Scientist: This site on 3-hydroxyacyl-[acyl-carrier-protein] dehydratase from Periweissella mixes greasy side chains, charges and a glycine-rich strand. How does a helical minibinder cover the greasy parts without stranding polar groups?

The target is: MSDEVILDSVAIQKILPHRYPMLMIDQVVGLEPGVSCTAIKNVSVNEEIFVGHFPGDPVLPGAFVIEALAQTGAVALLSMPEFEGKTAYFGGIKTAKFRKMSKPGTQLRLEVTLDKIRGNIGQGKGIAYIGTKKAVDAELTFVIG

The 90-residue starting binder is: SSGVNFMKSGVEFLRERHKFFEKAVEEGIKDAEDFEMVMDNHLDLMEVIIRELAKNEEAREQMEKIYEEAKKLLKERLKKLKEEEEKANQ

Co-folded model of the target and the binder:
């Protein structure tokens, strides 16, 4: 897998409105506008969620991995010229499978492929990997506004 | 200790998630079938959040209350959209 950074955190913030503590992705390492995006999240001990989830046993909630997948998909959508200047809101999911826990020190590879874009509604499939193993996968829905 | 349970709790995350959803659909979806599909997917996401982030029964009860109110309001909006579509087709 290529380690080349296509978008660093500053460049991502020019596309996504998310900021600390809701910006979940660190780097984009693969991008085909309107088609797919691959992003990296490094799970750090310093994340605020670990104060409460769980004391003495930090685990990144699966729902936050889902949010990271959504932000990855939003990059693919908002990189399209016709959506420049818009926001991609994470509208929901059809399914979600939670297979492996993510703890501080884990690097998540987030891969989202867009299945269809109809009007202002986008749909895609996301998979979060730890190494070669799937940690979370879900079907994602976006509303572009 | 301030903000620990509220800023990182499932209750706060769920509330903010729904707030963003409401903003996204406020002006953007006029087709009742599209709204229903997006609404159902959003409610499914809220259920996942409750399952993943409810740390105890008290938190679960709070999150379920947020979910039920959100569901009620979204279904009311869906009903209004269907009525507007029926009037437009007459």
């Amino acid at each position: 897998m290529s380690d080349e950074v296509i978008l660093d955190s500053v460049a991502i913030q020019k596309i996504l409105p998310h900021r600390y503590p809701m910006l979940m992705i660190d780097q984009v390492v693969g991008l085909e506008p309107g088609v797919s995006c691959t992003a990296i999240k490094n799970v750090s001990v310093n994340e605020e969620i670990f104060v409460g989830h769980f004391p003495g046993d930090p685990v990144l909630p699966g729902a936050f991995v889902i949010e990271a997948l959504a932000q990855t998909g939003a990059v693919a959508l908002l990189s399209m010229p016709e959506f420049e200047g818009k926001t991609a809101y994470f509208g929901g999911i059809k399914t979600a499978k939670f297979r492996k826990m993510s703890k501080p020190g884990t690097q998540l590879r987030l891969e989202v492929t867009l299945d269809k874009i109809r009007g202002n509604i986008g749909q895609g499939k996301g998979i979060a990997y730890i190494g070669t193993k799937k940690a979370v996968d879900a079907e994602l829905t976006f509303v572009i506004g | 200790s301030s903000g620990v349970n509220f800023m990182k709790s499932g209750v706060e995350f769920l509330r903010e998630r729904h707030k963003f959803f409401e903003k996204a659909v406020e002006e953007g979806i006029k087709d009742a079938e599209d709204f229903e599909m997006v609404m159902d997917n959003h409610l499914d996401l809220m259920e996942v959040i409750i399952r993943e982030l409810a740390k105890n029964e008290e938190a679960r009860e709070q999150m379920e209350k947020i979910y039920e109110e959100a569901k009620k309001l979204l279904k009311e909006r869906l009903k209004k959209l269907k009525e507007e579509e029926e009037k437009a087709n007459q």

Colleague: Its first two helices lie across that surface. All the structures and binding effects we discuss are computed, not measured.

Scientist: The first step changes binder V to L at position 38 and N to L at position 41. V38 touches target I121, while N41 meets G92 and I93 and hydrogen-bonds to T141 and, backbone to backbone, I93.

Colleague: The modelled interaction gets weaker. L38 adds target V143 and L41 reaches K94, but both hydrogen bonds disappear. That loss may be the cost, though the substitutions aren't separated.

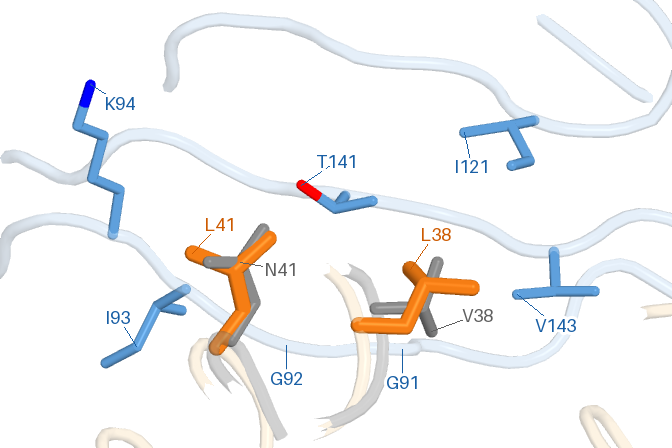
N41L and V38L near target G91–K94, I121, T141 and V143, with old side chains gray, new ones orange and target residues blue. These views use one predicted model apiece and draw its polar contacts as dashes; the discussion ignores those that don't recur across predictions.

Scientist: What about N to R at position 5, which has no steady target contact?

Colleague: The prediction is essentially unchanged. R5 finds no steady partner either, so the starting design stays.

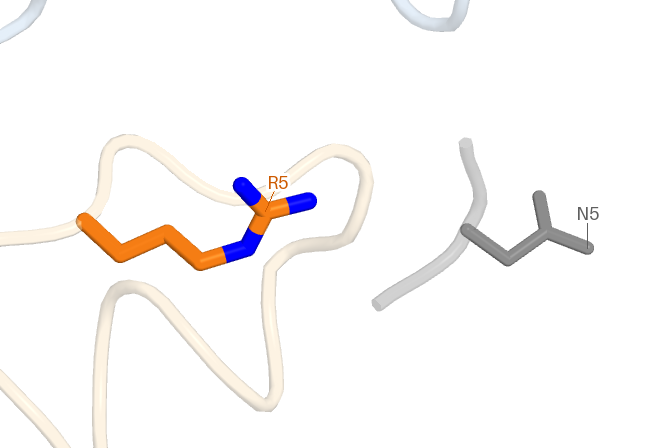
N5R, with the old binder laid onto the new pose and no target residue close enough to draw.

Scientist: Take M to V at position 37 with N to K at position 41. M37 grazes target R118, I121, Q123 and T141, and N41 has its hydrogen bonds.

Colleague: That pair is computed to be unfavorable. V37 has no steady contact, and K41 touches target G92 and T141 without either hydrogen bond. Both changes could contribute.

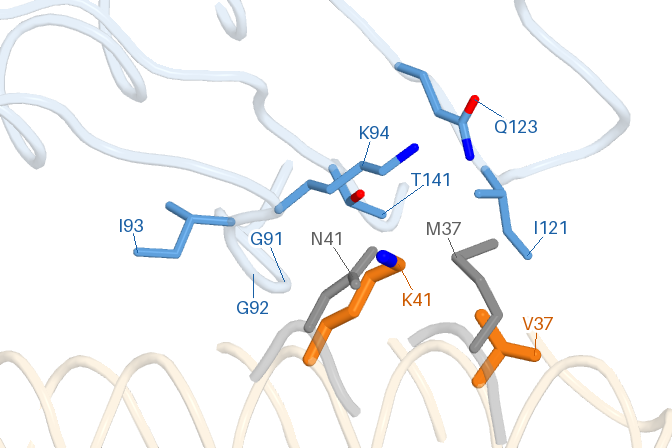
N41K and M37V near target G91–K94, I121, Q123 and T141.

Scientist: And K to M at position 8 with L to M at position 45? K8 brushes target E48, and L45 rests against F90, G92 and I93.

Colleague: The modelled interaction holds about level. M8 skims target I49, while M45 trades G92 for A63 and I66. Methionine probably fills this greasy spot much as leucine does. Neither is kept.

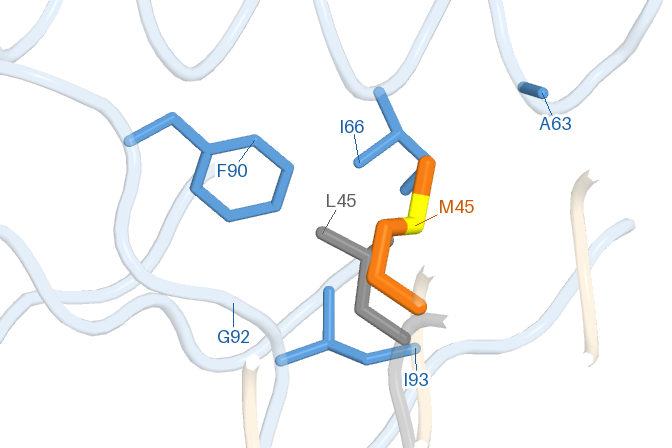
L45M among target A63, I66, F90, G92 and I93.

Scientist: Consider R to W at position 17 and E to V at position 52. R17 forms a salt bridge with target E67 and touches F90, and E52 hydrogen-bonds to the G62 backbone.

Colleague: This is computed to be strongly unfavorable, and the binder has no reliable placement. Neither new side chain can reproduce the old polar interaction, a plausible cause, but their effects can't be separated.

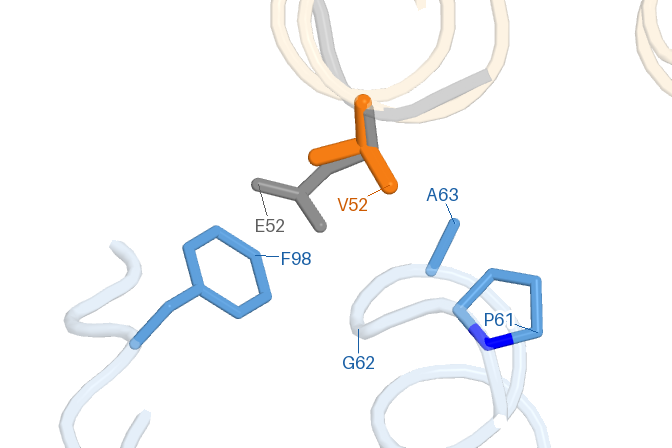
E52V near target P61, G62, A63 and F98, with the variant laid onto the earlier pose.

Scientist: How about F to L at position 21 and R to K at position 51? F21 covers target G91, and R51 grazes F98.

Colleague: Predicted binding hardly moves. L21 still covers G91, suggesting a ring isn't essential, and K51 has no steady contact. The starting design remains the best design so far.

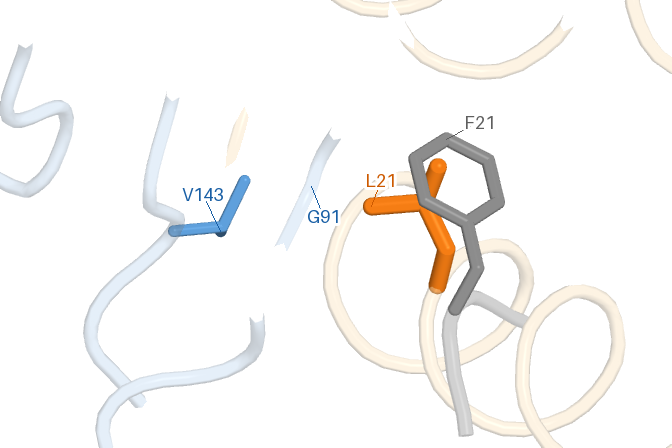
F21L beside target G91 and V143.

Scientist: What does S to I at position 9 do? The serine has no steady partner.

Colleague: It is computed to be roughly neutral. I9 reaches target E48 and I49, but the added contact brings no clear benefit here, and it isn't kept.

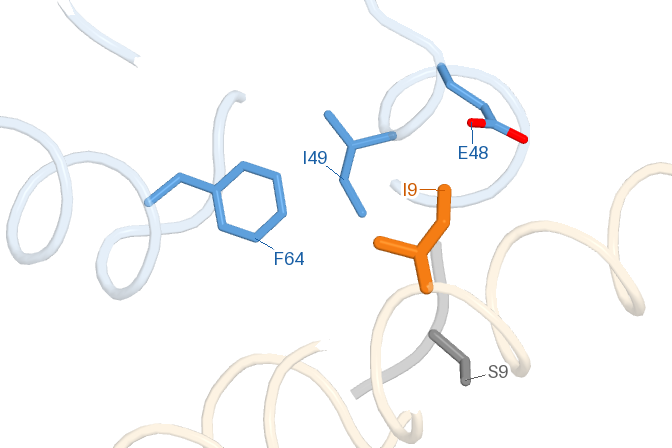
S9I near target E48, I49 and F64.

Scientist: Then F to E at position 20, where the ring only brushes target Y89?

Colleague: The modelled interaction gets stronger, making this the best design so far. E20 also only brushes Y89, so its contacts don't explain the gain. Perhaps a charged side chain suits a lightly buried position.

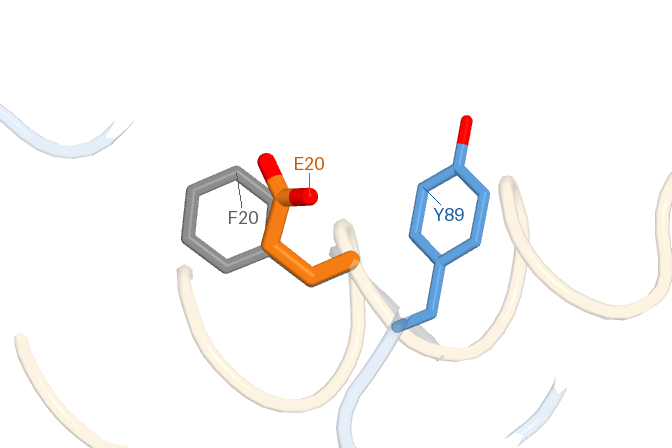
F20E beside target Y89.

Scientist: On that design, take N to R at position 5 with N to E at position 41. N5 is unpartnered, and N41 still bonds to target I93 and T141.

Colleague: The step is computed to be favorable, and both carry forward. R5 grazes target E48. E41 preserves both hydrogen bonds and adds target K94, whose positive charge may suit it. Binder R17 also gains a hydrogen bond to the target F90 backbone, and binder E27 one to Y89. R5 alone did little earlier, which points toward E41 without isolating it.

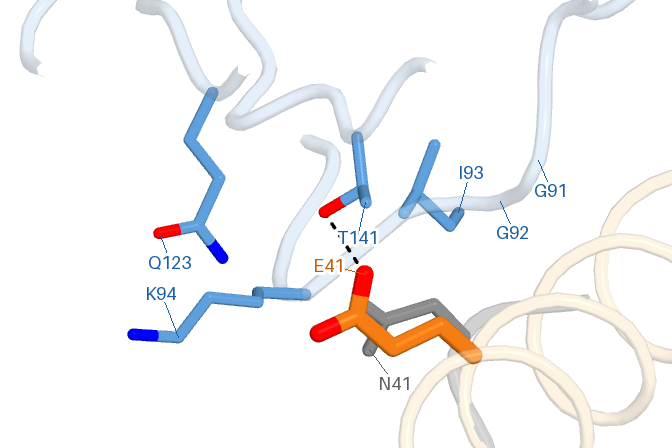
N41E near target G91–K94, Q123 and T141.

Scientist: What of A to M at position 24, which sits against target Y89 and V143?

Colleague: Here the modelled interaction weakens. M24 adds target G91, but binder E27 loses its packing against Y89. The longer side chain may crowd a snug fit.

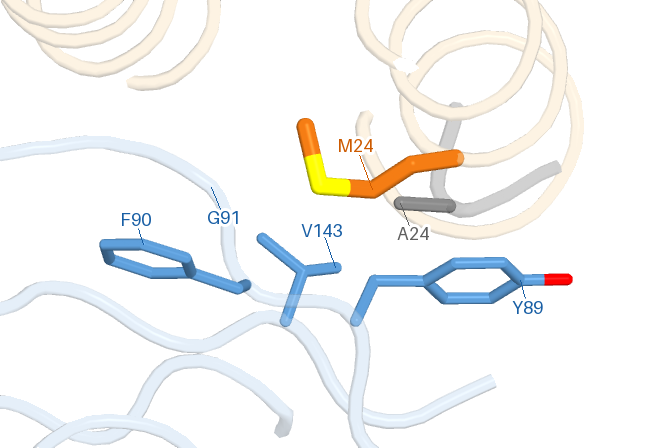
A24M near target Y89–G91 and V143.

Scientist: Suppose A to P at position 24 comes with E to F at position 52. Besides A24's contacts, E52 bonds to target G62 and touches A63 and F98.

Colleague: The combination is computed to be very unfavorable, with no trustworthy bound arrangement. Proline can disrupt a helix, and phenylalanine lacks glutamate's hydrogen-bonding group. Either could be responsible.

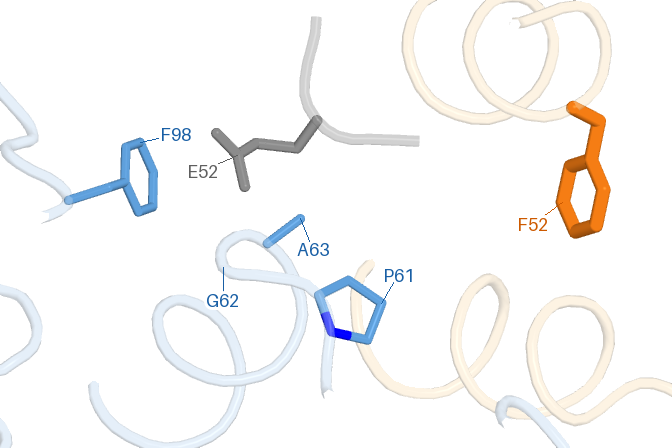
E52F near target P61, G62, A63 and F98, with the variant laid onto the earlier pose.

Scientist: And E to Q at position 52, starting from those same contacts?

Colleague: The modelled interaction stays much the same, so E52 remains. Q52 hydrogen-bonds to the target G62 and A63 backbones and, through its own backbone, to H53. Hydrogen bonding seems to matter more here than charge.

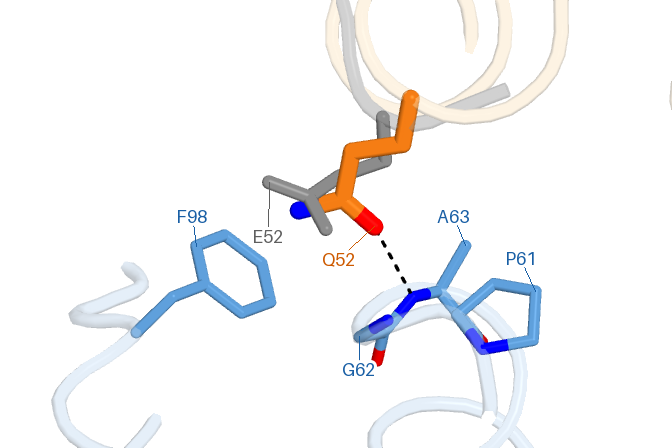
E52Q near target P61, G62, A63 and F98.

Scientist: Now R to L at position 17. The arginine pairs with target E67, and both touches F90 and bonds to its backbone.

Colleague: That substitution is computed to be unfavorable. L17 only skims both residues, and binder E27 loses target Y89. The missing salt bridge and hydrogen bond are the likely cost.

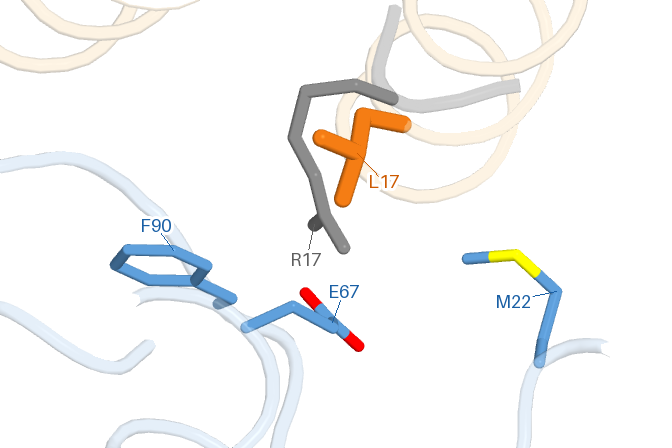
R17L near target M22, E67 and F90.

Scientist: What about M to Y at position 37, which lightly touches target R118, I121 and Q123?

Colleague: The modelled interaction gets much weaker, even though Y37 hydrogen-bonds to Q123. The contacts don't explain so large a drop, although the rigid ring may fit poorly.

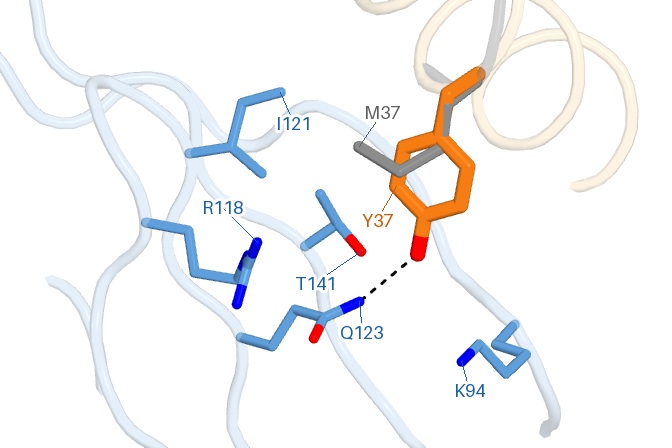
M37Y near target K94, R118, I121, Q123 and T141.

Scientist: And M to F at position 7, which lies against target P21, M22 and F64?

Colleague: There is little predicted difference. F7 retains P21 and F64 but loses M22. Either greasy side chain seems acceptable, and M7 stays.

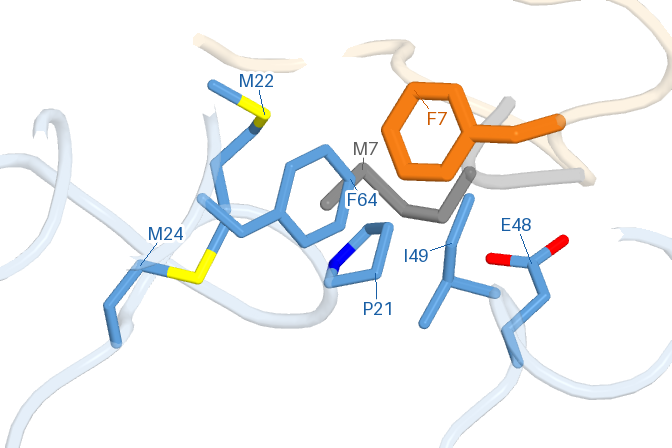
M7F near target P21, M22, M24, E48, I49 and F64.

Scientist: Take F to M at position 13 with L to W at position 45. F13 meets target M22 and F64, and L45 meets F90, G92 and I93.

Colleague: Together they are computed to be unfavorable. M13 retains only F64, W45 trades G92 for A63 and I66, and binder R17 loses target F90. Methionine at 45 made that same trade harmlessly, so I suspect tryptophan's bulk or the lost ring at 13.

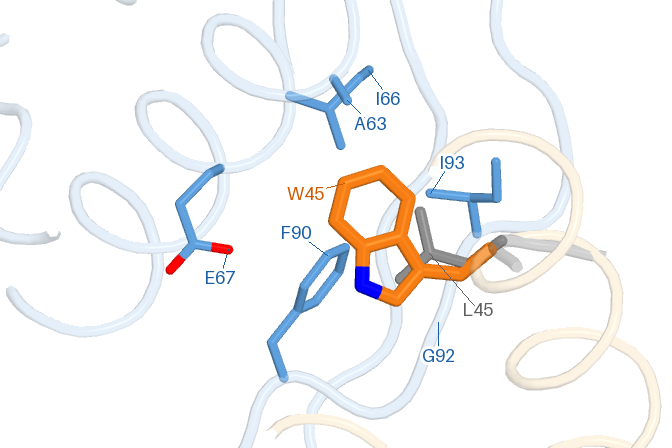
L45W among target A63, I66, E67, F90, G92 and I93.

Scientist: What does S to I at position 9 do on the best design so far? The serine still has no steady partner.

Colleague: This time the modelled interaction strengthens, and I9 is kept. It again meets target E48 and I49, while binder R5 gains V51 and binder F6 gains I49 and G52. Isoleucine may help seat this end of the helix once the other substitutions are present.

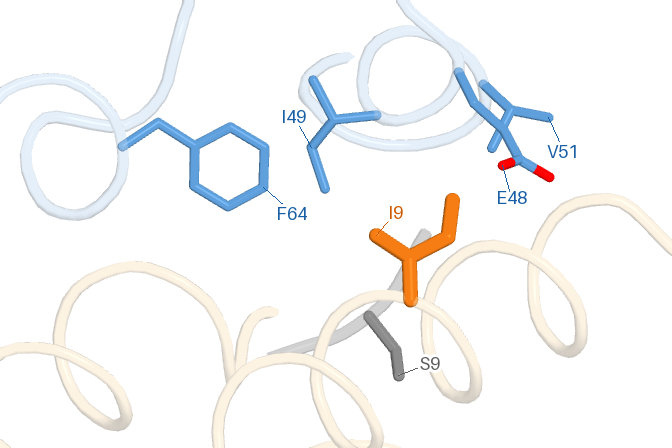
S9I near target E48, I49, V51 and F64.

Scientist: Which design is best overall?

Colleague: The one with R5, I9, E20 and E41. Its predicted interaction is far stronger than the starting design's, and its interface is confidently modelled.

Its sequence is: SSGVRFMKIGVEFLRERHKEFEKAVEEGIKDAEDFEMVMDEHLDLMEVIIRELAKNEEAREQMEKIYEEAKKLLKERLKKLKEEEEKANQ

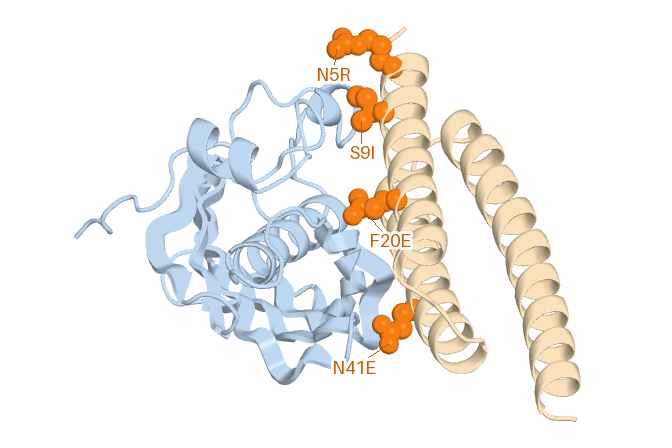
The final complex, with the target pale blue, the binder pale orange and changed side chains as orange spheres.

Scientist: So what does this target want from a binder?

Colleague: The predictions favor greasy contacts framed by well-placed polar groups. On helix 1, binder F6 and I9 cover the patch around target I49, F13 covers M22 and F64, and R5 pairs with E48. Position 17 favors arginine for target E67 and the F90 backbone. Position 20 favors glutamate over phenylalanine, and position 24 a small alanine against target Y89 and V143.

On helix 2, position 41 favors glutamate, with hydrogen bonds to target I93 and T141 intact. Position 45 accepts leucine or methionine against target F90 and I93, and position 52 glutamate or glutamine for the G62 backbone.

The predictions argue against leucine at 17, methionine at 24 and tyrosine at 37. On evidence from paired substitutions only, they also discourage leucine or lysine at 41, proline at 24, tryptophan at 17 or 45, and greasy side chains at 52.